Q: The target is a rhodanese-like domain-containing protein from Alphaproteobacteria: MVDTQTVRARLDDGRDDWTLLDVREIGEVEDASIAAARHIYLGHLNEEWQELDKDRAYTLMCASGKRATVAAGWLASKGFEKLDIYLGSMGAWQASQDQRD

The starting nanobody is: EVQLQASGGGFVQPGGSLRLSCAASGSISRFYAMGWFRQAPGKEREFVSAIEVRGRPRSYYADSVKGRFTISRDNSKNTVYLQMNSLRAEDTATYYCAPTPGGYRAPSYRYWGQGTQVTVSS

Predicted structure:
Amino acid sequence: MVDTQTVRARLDDGRDDWTLLDVREIGEVEDASIAAARHIYLGHLNEEWQELDKDRAYTLMCASGKRATVAAGWLASKGFEKLDIYLGSMGAWQASQDQRD
Amino acid sequence: EVQLQASGGGFVQPGGSLRLSCAASGSISRFYAMGWFRQAPGKEREFVSAIEVRGRPRSYYADSVKGRFTISRDNSKNTVYLQMNSLRAEDTATYYCAPTPGGYRAPSYRYWGQGTQVTVSS
């Protein structure tokens, strides 16, 4: 849904109505992460979703986008309406770092 | 890379107060949330409190410290504070601060520092 440049712009903006949500496992996040992202492991989302604010917009991410899509569908079933997917997720983020020359 | 320095520990009698500081060498708004954790000798590391550092602040507390501890932040000083009141012997521990991207569940150990010792004893 959204690309790396959109995600960077939103992070730089510091909005209080949007959160980047990383659904990867803890080990993956410890190895490499977007530091400003909220992290909820997908396997714990059914226990932790009530900490999220349905009035906020969420951009879901993982390593490549597959798990983020599952997470978005699950949150939509709970009434979240402002959801999109960071296309390419951590893979795209890391590739953009390689191209910053 | 941002470095975090916890300070403000010391010796205090039961019922006393201390204020801990977690100073960052750069902007704390690069993180989602910051938290305080503690570990006493021979015990596992325990979550104490966390605060969201982006947007509207929301704060979280372990049940054992609710009503006694207050977490706060000052983004202009890149610092998070823990006001500890009504201290008890069981609060004795080394206190650490770290980013906590999962709300308050797990610290980011990449930024784990030395901590600051709090000792509550008569």

A: All structures and outcomes here are computed predictions, untested by experiment.

Q: Round 1 mutates binder Pro101 (numbered sequentially) to Glu, in CDR3. Tighter or looser binding?

A: Far looser, as predicted. Pro101 makes a backbone hydrogen bond with target His39, while the variant finds no reliable pose. A negative charge may suit this spot poorly.

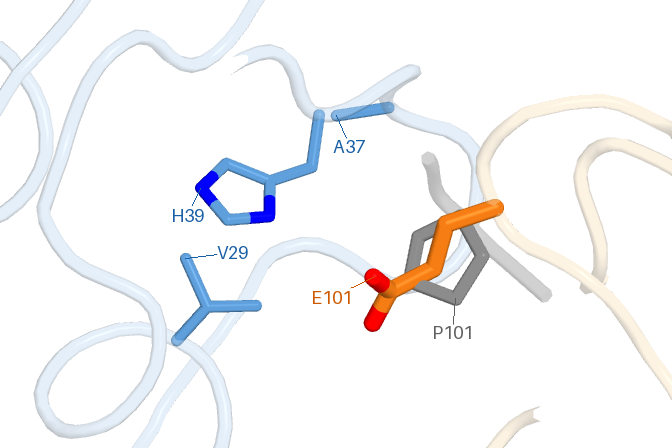
Pro101 to Glu (old side chain gray, new orange) beside target Val29, Ala37 and His39 (blue). Dashes in these pictures mark polar contacts in a single prediction; only those that persist from model to model count as bonds in the text.

Q: Would you expect Phe31 to Tyr, in CDR1, to help engagement?

A: Yes, it should help, and it becomes the running best. Phenylalanine only grazes target Ala35 and Ala36, whereas tyrosine rests against Ala35, suggesting a better-seated ring.

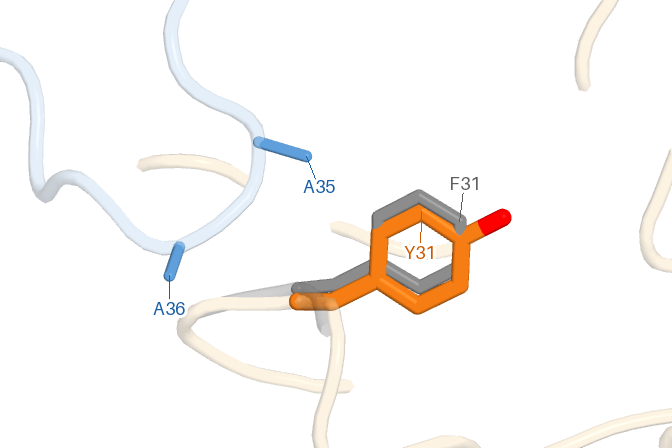
Phe31 to Tyr beside target Ala35 and Ala36.

Q: I need a binder at least as good as the running best. Does Pro101 to Tyr clear that bar?

A: No, it is predicted to fall short. Tyrosine keeps the target His39 contacts and reaches Val29, but binder Arg54 stops packing against target Leu11. The bulky ring may shift the binder.

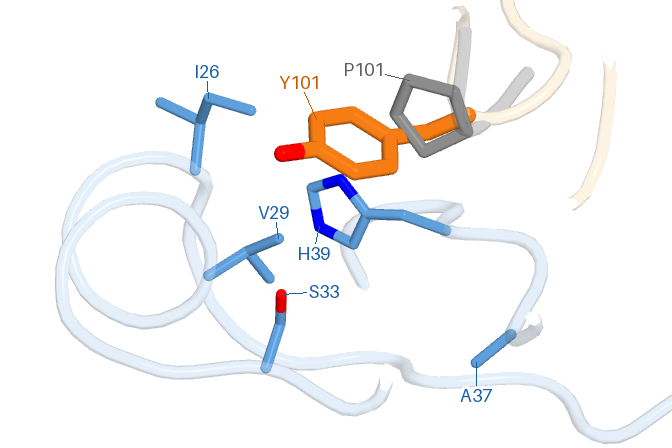
Pro101 to Tyr beside target Val29 and His39.

Q: Rank Pro101 to Lys plus Tyr104 to Arg, both in CDR3, against the running best.

A: The variant is predicted stronger, and both mutations carry forward. Lysine keeps the target His39 contacts, touches Val29, and hydrogen-bonds to Ser33 and the Ile34 and Ala35 backbone, whose carbonyls suit its positive tip. Arg104 forms a salt bridge with target Glu51, which tyrosine only brushed. Either mutation could explain the gain.

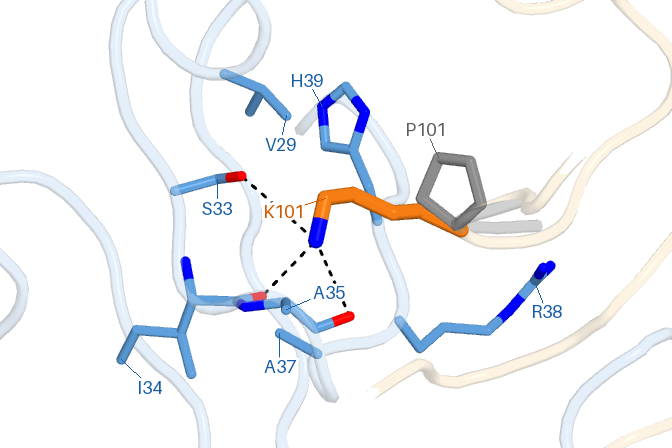
Pro101 to Lys beside target Ser33, Ile34, Ala35 and His39.

Q: Briefly, what is the expected effect of Tyr31 to Pro with, in CDR2, Glu52 to Asp, Arg56 to Thr and Arg58 to Lys?

A: Binding is expected to diminish greatly, with no dependable pose. The original residues meet target Ala35, Arg56, Asp16 and the Glu51 backbone, respectively. Aspartate and lysine preserve charge but shorten reach, though no single mutation can be blamed.

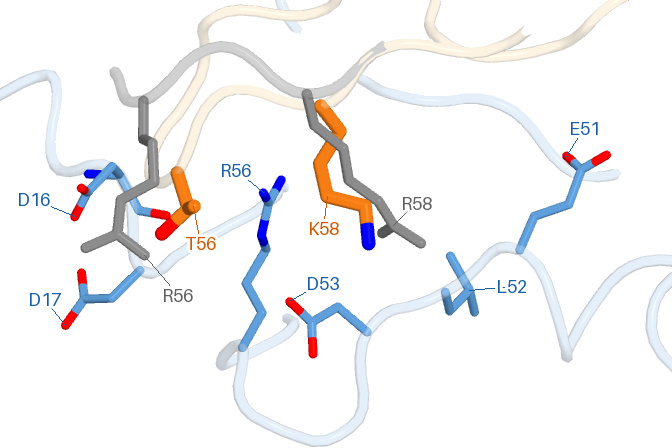
Arg58 to Lys and Arg56 to Thr, overlaid on the earlier pose, beside target Asp16, Glu51 and Arg56.

Q: Tighter or looser after Tyr31 to Met, Glu52 to Gln, Arg54 to Ile and Arg58 to His?

A: Much looser in the prediction, with no settled placement. Neutral glutamine cannot keep Glu52's salt bridge to target Arg56, and isoleucine's side chain cannot replace Arg54's hydrogen bond to the target Leu11 backbone. Both may contribute.

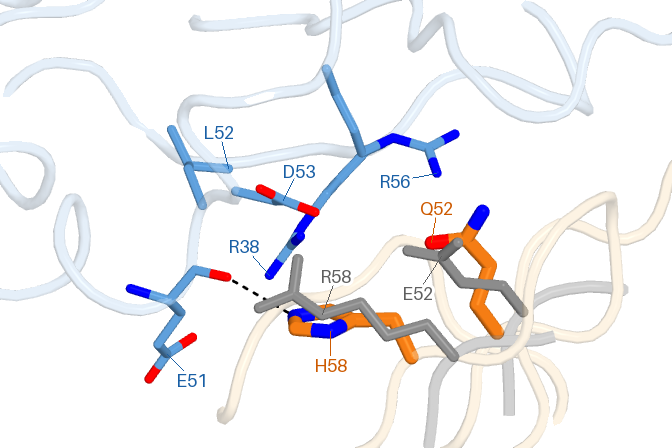
Arg58 to His and Glu52 to Gln beside target Glu51 and Arg56.

Q: Would you expect Tyr32 to Trp, Arg58 to Tyr, Arg104 to His and Tyr109 to His to help?

A: Yes, they are predicted to help, and all four join the running best. Tyr58 gives up a hydrogen bond to the target Glu51 backbone for one to Asp17 and lies against target Arg56, plausibly relieving repulsion between arginines. In CDR1, Trp32 keeps only the packing against target Arg38. His104 loses the salt bridge, and position 109 still makes no lasting contact.

Meanwhile, binder Lys101 trades its bond to target Ser33 for the Ala37 backbone, and binder Arg105 hydrogen-bonds to target His39. The credit belongs to the set.

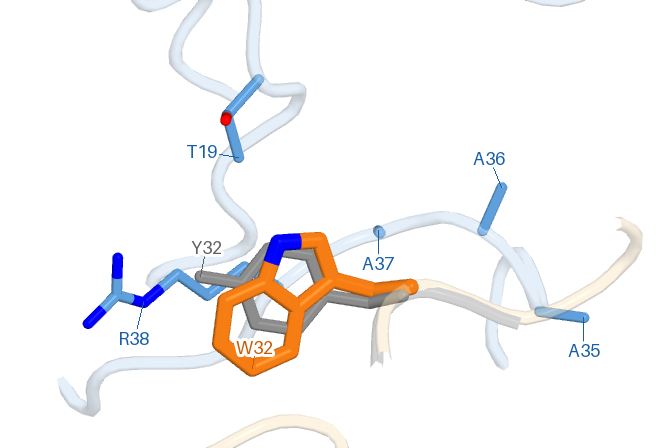
Tyr32 to Trp beside target Ala35, Ala36, Ala37 and Arg38.

Q: Does combining Trp32 to Ser, Glu52 to Arg, Arg54 to Val and Arg56 to Asn at least match the running best?

A: No, it is predicted to fall far short, without a credible pose. It removes side chains that lie against target Arg38, Leu11 and Asp16, and turns the partner of target Arg56 positive. Any of these could hurt.

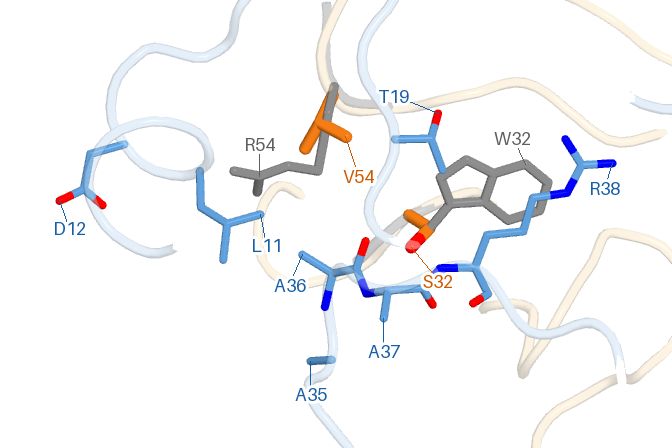
Trp32 to Ser and Arg54 to Val, overlaid on the earlier pose, beside target Leu11 and Arg38.

Q: Which binds more strongly, Trp32 to Leu or the running best?

A: The running best, by a wide predicted margin. Leucine yields no trustworthy pose. Although hydrophobic, it lacks the flat aromatic face that probably suits target Arg38.

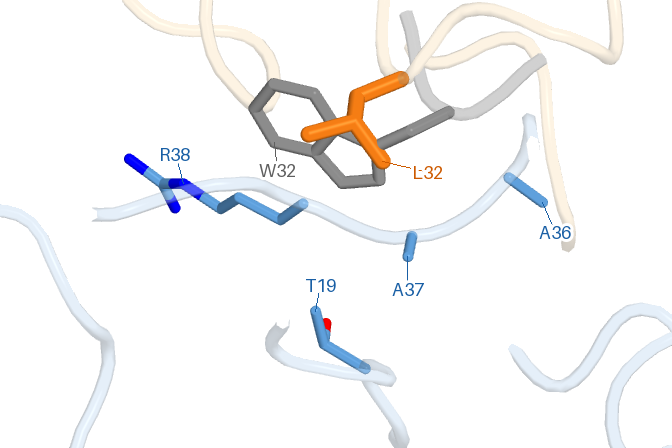
Trp32 to Leu beside target Thr19 and Arg38.

Q: In round 10, what should Arg30 to Trp, Trp32 to Tyr, Tyr58 to Asp and Lys101 to Arg do?

A: They are expected to diminish binding sharply. Trp30 leans on target Ala35 but loses the backbone bond to Ala36, and Arg101 loses lysine's bonds to target Ile34, Ala35 and Ala37. Asp58 pairs with target Arg56 but approaches the negative Asp53. These costs apparently outweigh the gains, including Tyr32's hydrogen bonds to target Ala35 and Arg38.

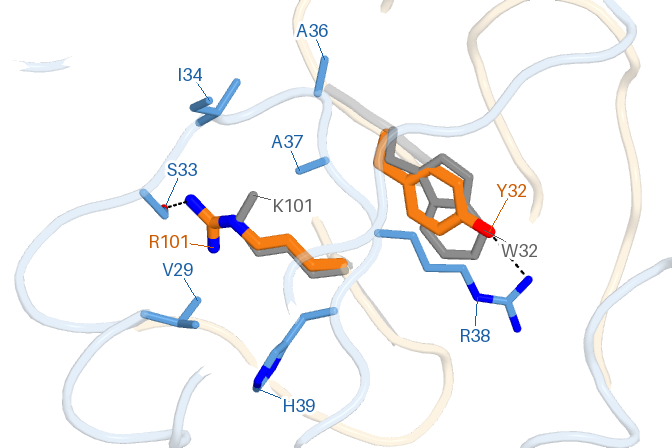
Lys101 to Arg and Trp32 to Tyr beside target Ser33, Arg38 and His39.

Q: Tighter or looser after Tyr31 to Ser?

A: Far looser, as modelled. Serine hardly reaches target Ala35, and binder Lys101 loses its bond to target Ala37. The tyrosine may help steady neighbouring contacts.

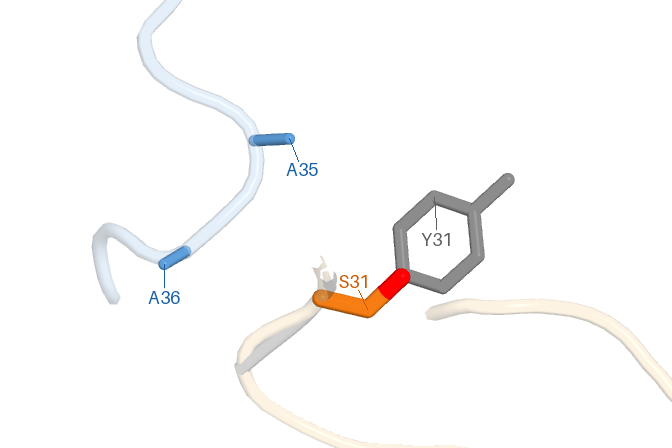
Tyr31 to Ser beside target Ala35 and Ala36.

Q: Would Trp32 to Tyr, Arg54 to Leu, Lys101 to Tyr and His104 to Tyr help engagement?

A: No, they are expected to hinder it severely, and no clear pose emerges. Removing the Arg54 and Lys101 side chains, which both hydrogen-bond to target backbone, is a plausible cause, though this round isolates neither.

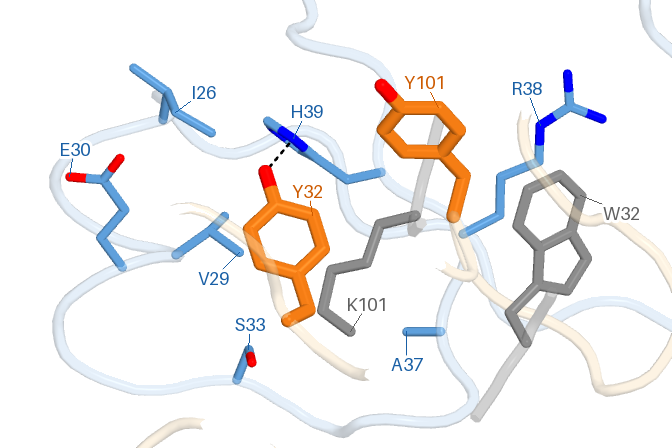
Lys101 to Tyr and Trp32 to Tyr beside target Val29, Arg38 and His39.

Q: Does Gly55 to Asp, in CDR2, clear the bar set by the running best?

A: No, predicted binding falls far short, with the placement uncertain. Glycine skims target Gly14 and Asp16. Aspartate might repel that acid or disturb a turn that needs glycine's flexibility.

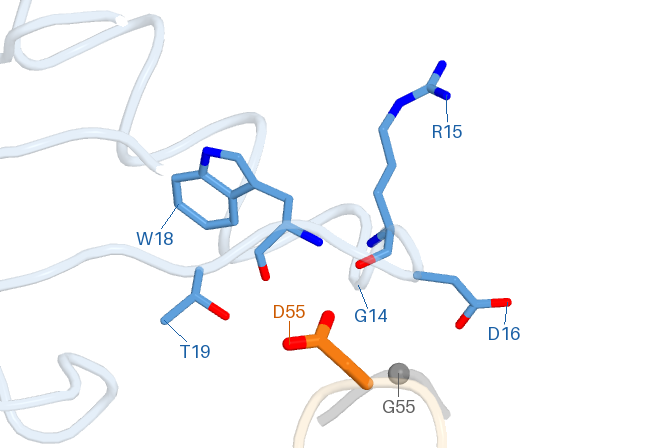
Gly55 to Asp, overlaid on the earlier pose, beside target Gly14 and Asp16.

Q: Rank Arg54 to Ile alone against the running best.

A: The running best is predicted much stronger, and the variant has no reliable pose. Arginine lies against target Leu11 and Ala36 and hydrogen-bonds to the Leu11 backbone. Isoleucine probably lacks both the reach and the polar tip required.

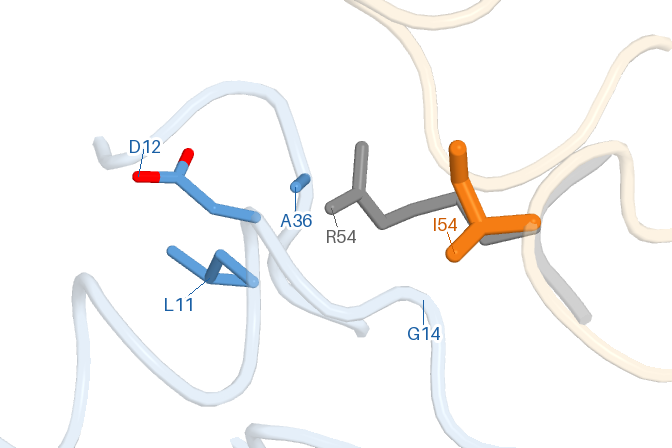
Arg54 to Ile, overlaid on the earlier pose, beside target Leu11 and Ala36.

Q: In short, what is the expected effect of Trp32 to Tyr with Tyr58 to Glu?

A: Binding is expected to diminish. Tyr32 adds contacts, including a hydrogen bond to target Arg38, but Glu58 loses target Asp17 and Arg56 and sits near the like-charged Asp53. Binder Arg56 pairs with that aspartate while approaching target Arg56. As in round 10, an acid at 58 is suspect, but it is not isolated.

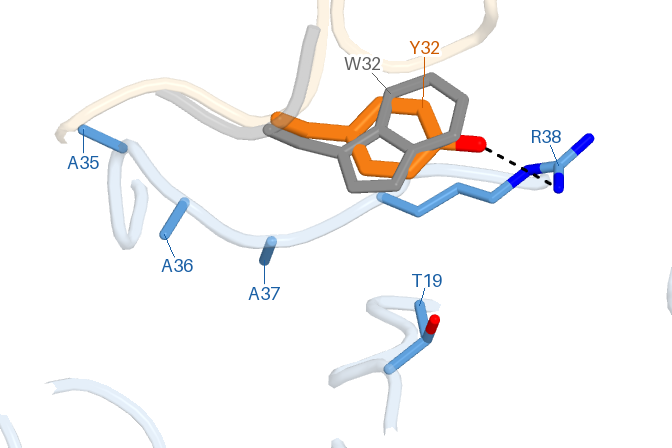
Trp32 to Tyr beside target Ala36, Ala37 and Arg38.

Q: Tighter or looser after Tyr31 to Phe, Trp32 to Tyr, Arg54 to Leu and Lys101 to Thr?

A: Much looser by prediction, with no convincing placement. Threonine is probably too short to reach lysine's partners on the target backbone, and leucine removes the bond to target Leu11. The individual effects cannot be separated.

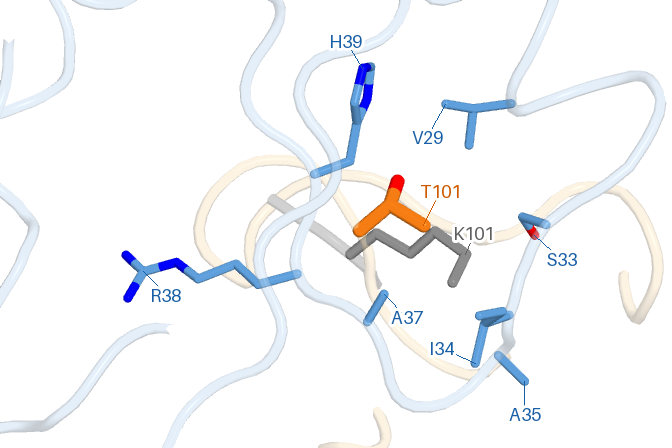
Lys101 to Thr beside target Ile34, Ala35, Ala37 and His39.

Q: Would you expect Tyr31 to Phe alone to help?

A: No, it should hinder engagement greatly, leaving no dependable modelled pose. Only a hydroxyl is removed, and tyrosine's packing against target Ala35 does not explain so large an effect, although the direction agrees with round 2.

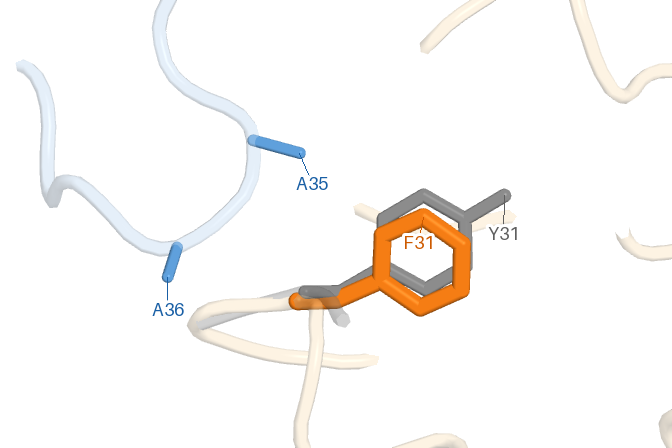
Tyr31 to Phe beside target Ala35 and Ala36.

Q: Is Trp32 to Asp at least as good as the running best?

A: No, it is predicted to fall far short, with no settled pose. An acid could attract target Arg38, but this result, like leucine's, suggests that a broad ring matters more.

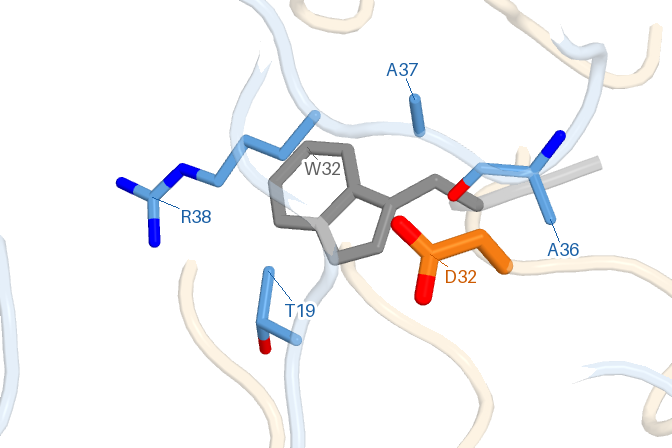
Trp32 to Asp beside target Thr19 and Arg38.

Q: Which design is best overall, and what does this target want?

A: The round 7 design, carrying Tyr31, Trp32, Tyr58, Lys101, His104 and His109, has a confidently modelled interface and is predicted to bind far better than the start: EVQLQASGGGFVQPGGSLRLSCAASGSISRYWAMGWFRQAPGKEREFVSAIEVRGRPYSYYADSVKGRFTISRDNSKNTVYLQMNSLRAEDTATYYCAPTKGGHRAPSHRYWGQGTQVTVSS

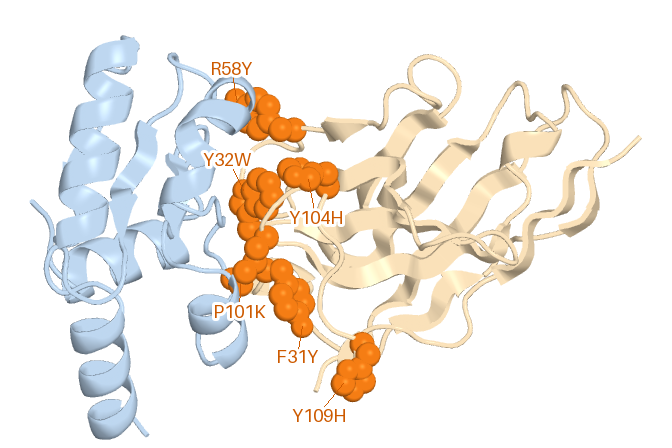
The final complex, with the target pale blue, the binder pale orange and mutated side chains as orange spheres.

The predictions favor gripping the target loop from Ile34 to His39. On the binder, that means lysine at 101 to bond with exposed backbone, tyrosine at 31 against target Ala35, an aromatic ring at 32 against target Arg38, and supporting hydrogen bonds from Arg105 and the Arg30 backbone. In CDR2, they favor Arg54 reaching target Leu11 and glycine at 55. Less certainly, since these never change alone, they favor Glu52 and Tyr58 around target Arg56, and binder Arg56 against target Asp16.

They disfavor acids at binder positions 32, 55, 101 and probably 58, aliphatic replacements at 32 or 54, serine or phenylalanine at 31, and tyrosine at 101.